The binder covers a patch of the acetolactate synthase small subunit from Bacteroidota made of helices, a strand and the loop that follows it, where hydrophobic side chains lie among acidic ones. The binder is a 126-residue nanobody, and each chain is numbered sequentially, not by an antibody scheme. All structures here, and every gain, loss or tie, are computed rather than measured.

Target: MQKKTLYTITIFSENKVGVLNQIATIFTRRQLNIETLSVSPSAIKGIHKFTITTFADSEEVMKKLVNQIDKRVDILKAYYNTNDDLVHQEIALYKIETEKLLATTQVEDLVRKHNALILDINEHSTVIQKTGHYEDTQALFDELSESIGVLQFVRSGRIAITKSRVERLSDMLEKLEEKEEKIKNNHS

Starting nanobody: EVQLQASGGGLVQAGGSLRLSCAASGRTSDIILMAWFRQAPGKEREFVTAILRKSGSTSYTDSVKGRFTISRDNAKNTVYLEMNSLKPEDTAVYYCATFPNAGILGLSSSASYAYWGQGTQVTVSS

## Trial 1: Leu105Pro

Q: The binder's CDR3 residue Leu105 only grazes the target's Val111, Leu117 and Ile118. What is the net effect of Leu105Pro on predicted binding?

A: Essentially none, so the starting design stays. Proline brushes the target's Val111, Ala116 and Leu117, and such a marginal position probably has little to lose.

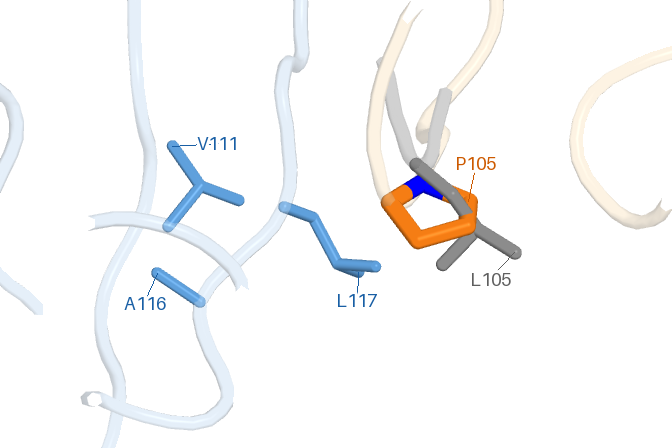
Leu105Pro near Val111, Ala116 and Leu117, with the old side chain gray, the new one orange and target residues blue. The close-ups each come from a single predicted structure, whose polar contacts are dashed; a bond that most other predictions lack is treated as absent in the text.

## Trial 2: Gly103Pro

Q: Gly103 in CDR3 lightly touches the target's Ile118 and Leu119. Is the Gly103Pro variant predicted to bind more strongly or more weakly?

A: More strongly, and it becomes the best design so far. Proline rests against the target's Leu117 and Leu119, and the binder's Ile104 reaches the target's Ile121, though the binder's Asn101 loses two hydrogen bonds. The ring likely adds hydrophobic contact while stiffening the loop.

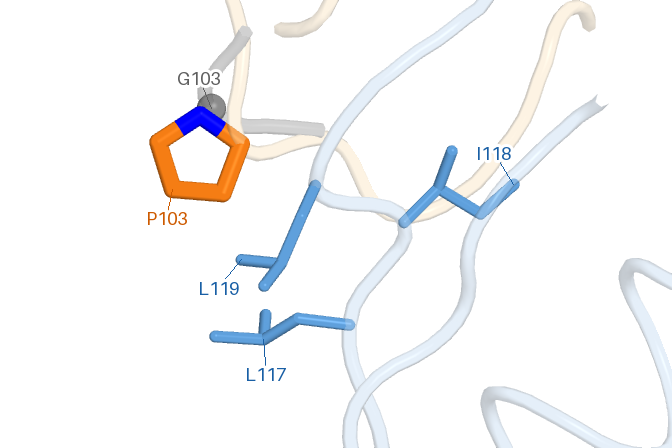
Gly103Pro with the target's Leu117, Ile118 and Leu119.

## Trial 3: Ile104Leu/Ser108Lys

Q: In CDR3, Ile104 lies against the target's Ile118 and Ile121, with a backbone hydrogen bond to Ile118, while Ser108 hydrogen-bonds to the target's Glu108. How does Ile104Leu/Ser108Lys look for binding?

A: Poor; predicted binding deteriorates. The backbone bonds survive, but leucine loses the packing, and lysine leans on Glu108 without serine's side-chain bond. The binder's Pro103 and Leu107 also each lose a contact. Either substitution could be responsible.

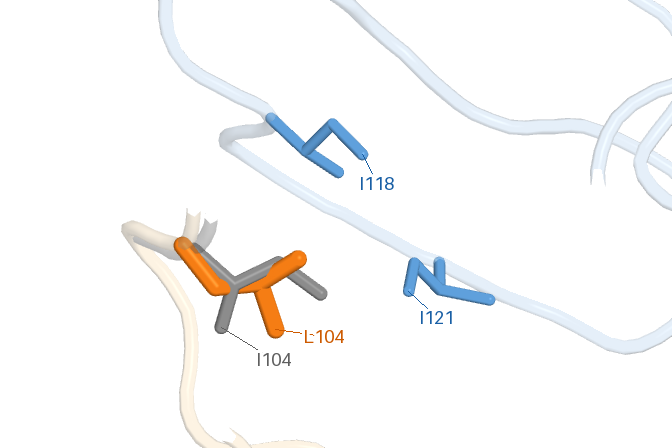
Ile104Leu with the target's Ile118 and Ile121.

## Trial 4: Leu33Gln

Q: Leu33 in CDR1 just reaches the target's Leu102. Is predicted binding impaired by Leu33Gln?

A: Yes, severely, and the binder can no longer be placed reliably. So faint a contact does not explain this; the leucine may support the neighboring loops.

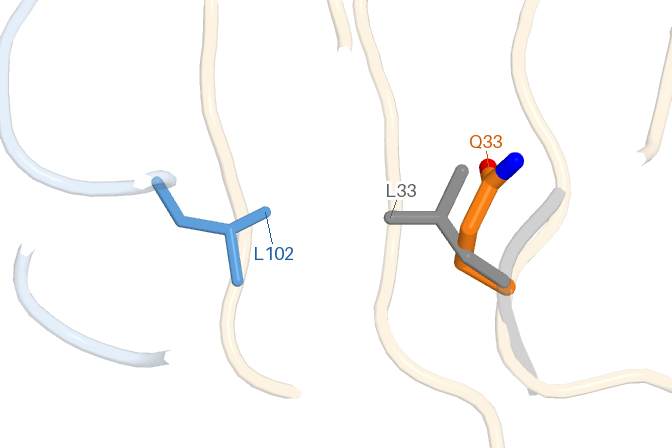
Leu33Gln, laid onto the earlier design's pose, near the target's Leu102.

## Trial 5: Leu52Asn

Q: Leu52 in CDR2 sits against the target's Thr98 and Leu102. What does Leu52Asn do to the modelled strength of the complex?

A: It weakens it greatly, leaving the binding mode uncertain. A polar amide is probably a poor cover for the target's leucine.

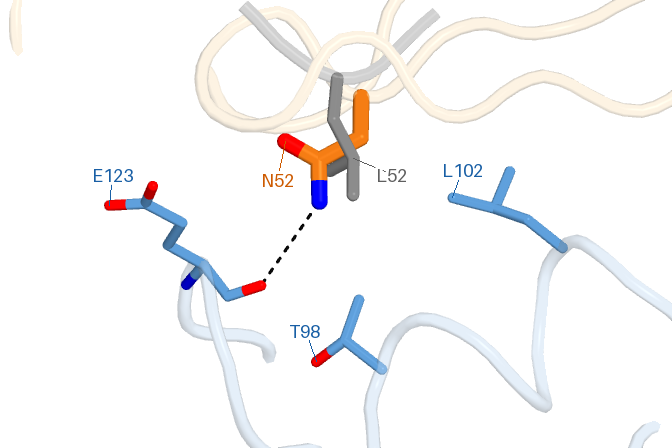
Leu52Asn with the target's Thr98, Leu102 and Glu123.

## Trial 6: Gly106Leu

Q: Gly106 in CDR3 skims the target's Glu108 and Ile118. What is the net predicted effect of Gly106Leu?

A: A loss in binding. Leucine meets the target's Glu108, Val111 and Arg112, but the binder's Pro103, Ile104 and Leu107 each give up a hydrophobic contact. The added bulk seems to displace the loop.

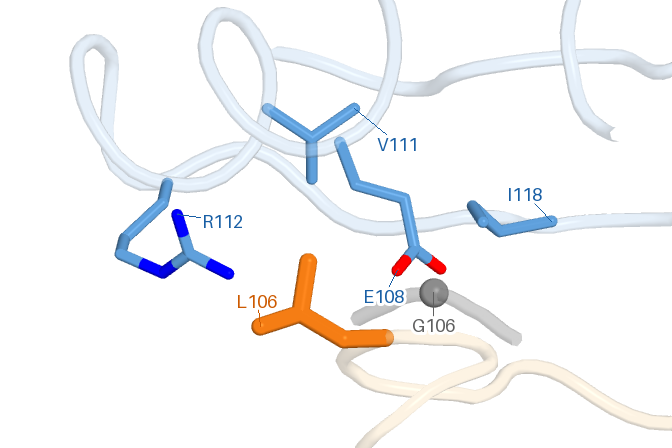
Gly106Leu with the target's Glu108, Val111, Arg112 and Ile118.

## Trial 7: Ser55Asn/Leu107Met

Q: Ser55 in CDR2 makes a backbone hydrogen bond to the target's Glu123. Leu107 in CDR3 makes one to the target's Glu108 and nestles against its Leu101 and Leu102. Is Ser55Asn/Leu107Met a stronger or weaker binder than the best design so far?

A: A far weaker one in the prediction, with no dependable placement. Flexible methionine may fit less snugly, but the two substitutions cannot be separated.

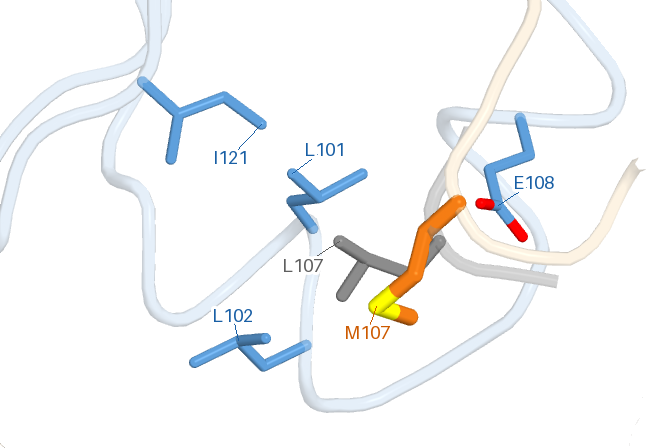
Leu107Met with the target's Leu101, Leu102, Glu108 and Ile121.

## Trial 8: Ser59Leu

Q: Ser59 in CDR2 touches the target's Leu102 and hydrogen-bonds to its backbone. How does Ser59Leu look for binding?

A: Very poor; predicted binding falls sharply and the pose becomes doubtful. Leucine cannot make serine's side-chain bond and may be too large here.

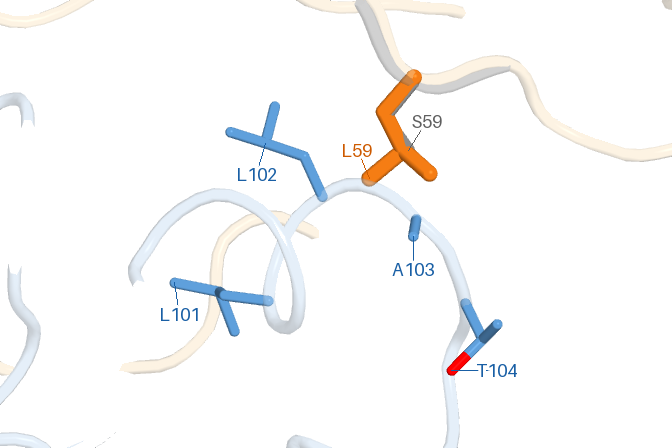
Ser59Leu, laid onto the earlier design's pose, near the target's Leu101, Leu102, Ala103 and Thr104.

## Trial 9: Leu107Ser

Q: The binder's Leu107 covers the target's Leu101 and Leu102. Is predicted binding impaired by Leu107Ser?

A: Yes, heavily, and no convincing complex forms. Small, polar serine presumably leaves those leucines uncovered.

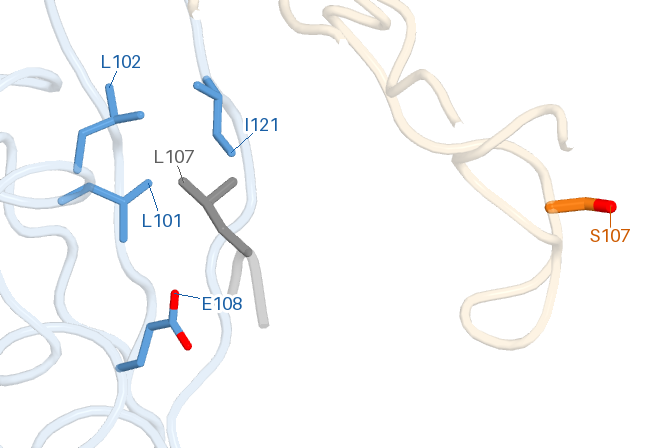
Leu107Ser, laid onto the earlier design's pose, near the target's Leu101, Leu102, Glu108 and Ile121.

## Trial 10: Leu107His

Q: Leu107His puts a larger side chain than serine against the same two target leucines. What does it do to the strength of the complex?

A: It is predicted to weaken it greatly, again with an uncertain pose. Size alone seems insufficient: the site appears to need leucine's nonpolar, branched shape.

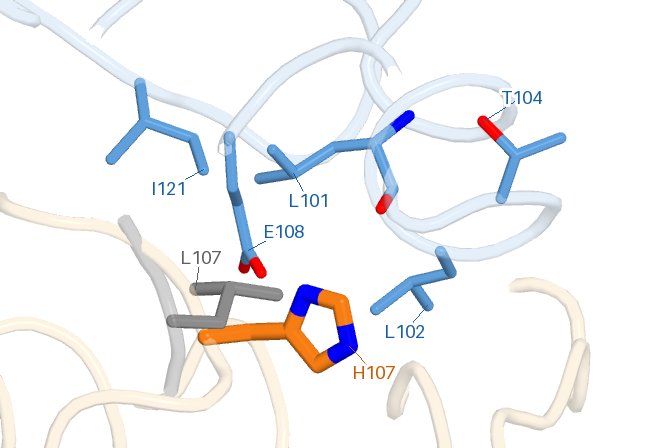
Leu107His with the target's Leu101, Leu102, Thr104, Glu108 and Ile121.

## Trial 11: Ser57Gly/Pro103Leu

Q: Ser57 in CDR2 hydrogen-bonds to the target's Glu99, and Pro103 rests on the target's Leu117 and Leu119. What is the net effect of Ser57Gly/Pro103Leu?

A: A large predicted loss, with no reliable docking. A hydroxyl and a rigid ring disappear together, and either loop may be loosened.

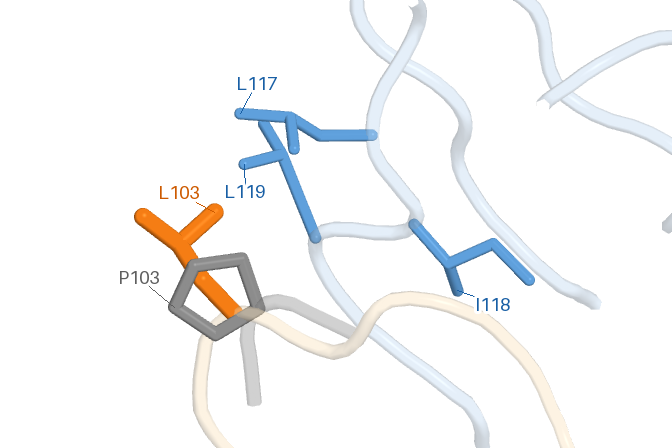
Pro103Leu with the target's Leu117, Ile118 and Leu119.

## Trial 12: Pro103Met/Ile104Val

Q: The binder's Pro103 and Ile104 together cover the target's Leu117, Ile118, Leu119 and Ile121. Is the Pro103Met/Ile104Val variant expected to be stronger or weaker?

A: Much weaker, and its position is unresolved. Losing proline's rigidity would fit this trial and the previous one, though the shorter valine could also matter.

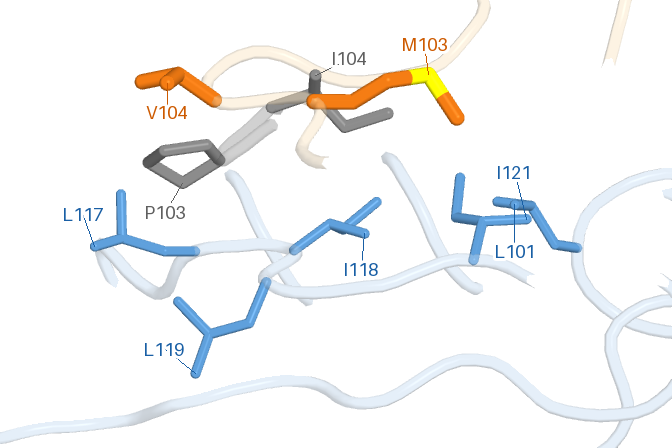
Pro103Met/Ile104Val with the target's Leu101, Leu117, Ile118, Leu119 and Ile121.

## Trial 13: Ala102Tyr

Q: The binder's Ala102 in CDR3 contacts the target's Leu119. How does Ala102Tyr look for binding?

A: Promising: predicted binding improves, making this the best design so far. Tyrosine spans the target's strand from Ile118 to Ile121 and hydrogen-bonds to the Ile121 backbone. That reach apparently outweighs the strand contacts lost by the binder's Phe99, Pro103 and Ile104.

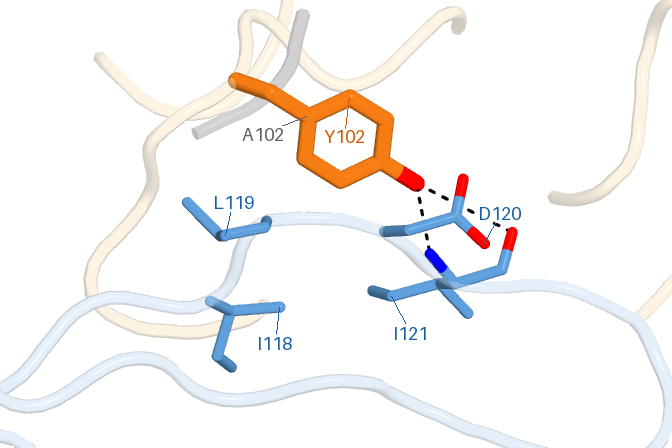
Ala102Tyr with the target's Ile118, Leu119, Asp120 and Ile121.

## Trial 14: Ser55Arg/Leu105Pro

Q: Ser55 now hydrogen-bonds to the target's Glu123 through both backbone and side chain, while Leu105 grazes the target around Val111 and Leu117. Is predicted binding impaired by Ser55Arg/Leu105Pro?

A: Not at all; it is enhanced, and both substitutions are carried forward. Arginine keeps the backbone bond, lies along the target's Glu123 and His124, and hydrogen-bonds to His124. Proline stays peripheral, and the binder's Arg53 and Leu107 each lose a contact. A positive charge should suit this acidic neighborhood, but the gain belongs to the pair.

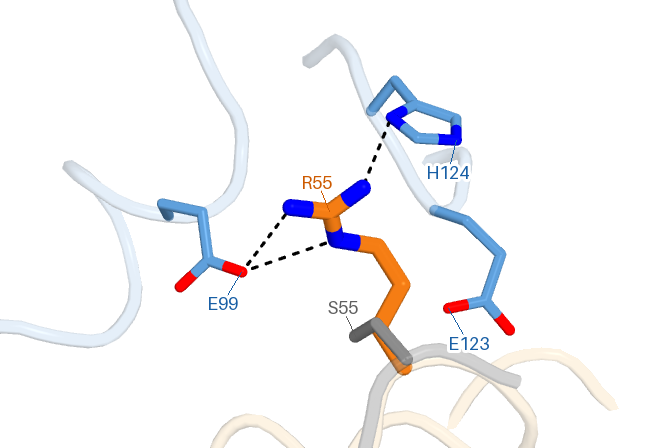
Ser55Arg with the target's Glu99, Glu123 and His124.

## Trial 15: Tyr102Thr

Q: The binder's Tyr102 stretches along the target's Ile118 to Ile121. What does Tyr102Thr do to the modelled strength of the complex?

A: It weakens it. Threonine reaches only the target's Ile118 and Leu119, bonding to the Leu119 backbone. The binder's Pro100 picks up the target's Ile121, apparently too little to replace the ring.

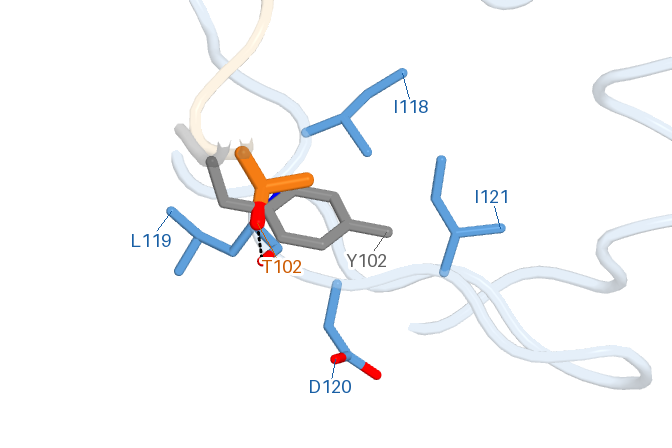
Tyr102Thr with the target's Ile118, Leu119, Asp120 and Ile121.

## Trial 16: Leu52His/Tyr102Leu

Q: The binder's Leu52 contacts the target's Thr98, Leu102 and Glu123, and its Tyr102 covers the strand. What is the net effect of Leu52His/Tyr102Leu?

A: A steep loss in predicted binding, without a trustworthy pose. Both positions suffered when changed alone, so both may contribute.

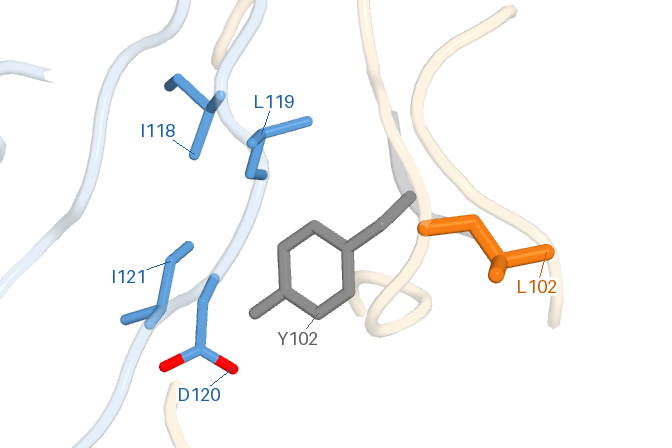
Tyr102Leu with the target's Ile118, Leu119, Asp120 and Ile121.

## Trial 17: Leu33Tyr/Arg55Ser

Q: Leu33 is at the fringe of the target's Leu102, and Arg55 engages the target's Glu123 and His124. Is Leu33Tyr/Arg55Ser predicted to be stronger or weaker than the best design so far?

A: Weaker. Tyrosine reaches the target's Ile121, while serine bonds to Glu123 but gives up His124. Crowding by the ring or the loss of arginine could be the cause.

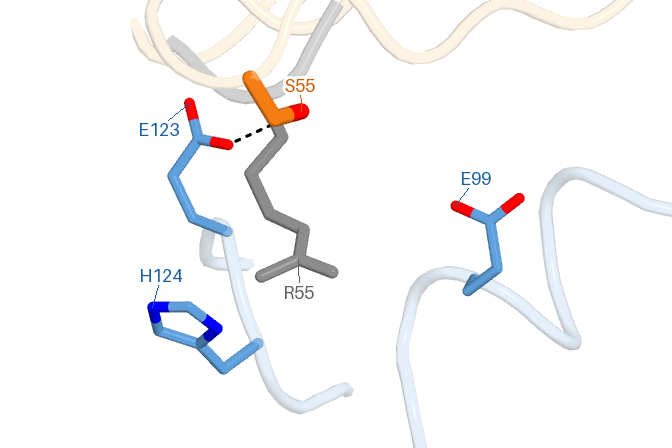
Arg55Ser with the target's Glu99, Glu123 and His124.

## Trial 18: Arg55Ser/Ser57Leu

Q: Arg55 holds the target's Glu123 and His124, and Ser57 hydrogen-bonds to the target's Glu99. How does Arg55Ser/Ser57Leu look for binding?

A: Unremarkable, with predicted binding about unchanged, so neither substitution is kept. Serine again bonds to Glu123, and leucine lies against Glu99. Either arginine contributes little or the leucine compensates for its loss.

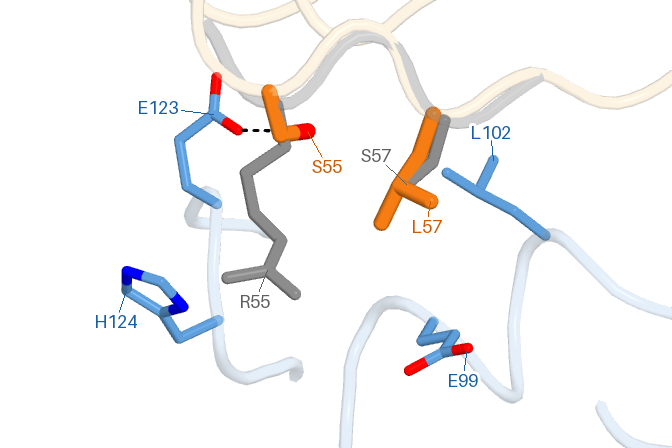
Arg55Ser/Ser57Leu with the target's Glu99, Leu102, Glu123 and His124.

## The final design

The overall best comes from trial 14 and carries Ser55Arg/Ala102Tyr/Gly103Pro/Leu105Pro. It is predicted to bind far better than the start, with a confidently modelled interface.

Final nanobody: EVQLQASGGGLVQAGGSLRLSCAASGRTSDIILMAWFRQAPGKEREFVTAILRKRGSTSYTDSVKGRFTISRDNAKNTVYLEMNSLKPEDTAVYYCATFPNYPIPGLSSSASYAYWGQGTQVTVSS

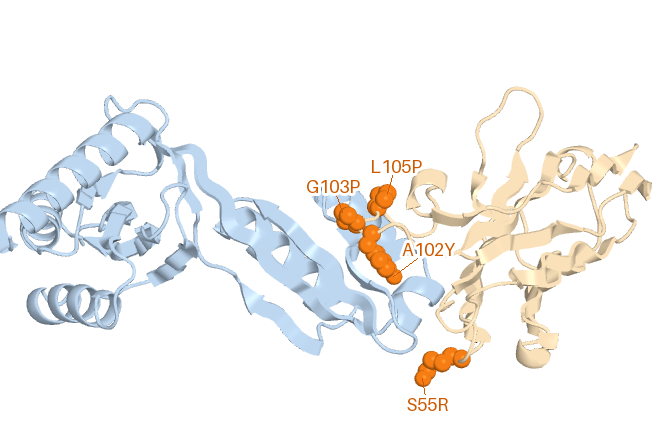
The final complex, with the target pale blue, the binder pale orange and side chains that differ from the start as orange spheres.

## What this target wants

The predictions favor a CDR3 that follows the target's strand from Leu117 to Ile121, with a long, hydrogen-bonding aromatic at binder position 102, a rigid proline at 103 and isoleucine at 104. Against the target's helical surface, they favor leucines at binder positions 52 and 107, small residues at 59 and 106, and serine at 108 to bond with the target's Glu108.

Binder position 55 works with arginine or, alongside Leu57, with serine, both keeping a backbone bond to the target's Glu123. Position 105 accepts leucine or proline. The predictions argue against polar replacements for the binder's Leu33, Leu52 and Leu107, against shrinking its Tyr102, and against bulk at 59 or 106, where a new contact can cost several existing ones.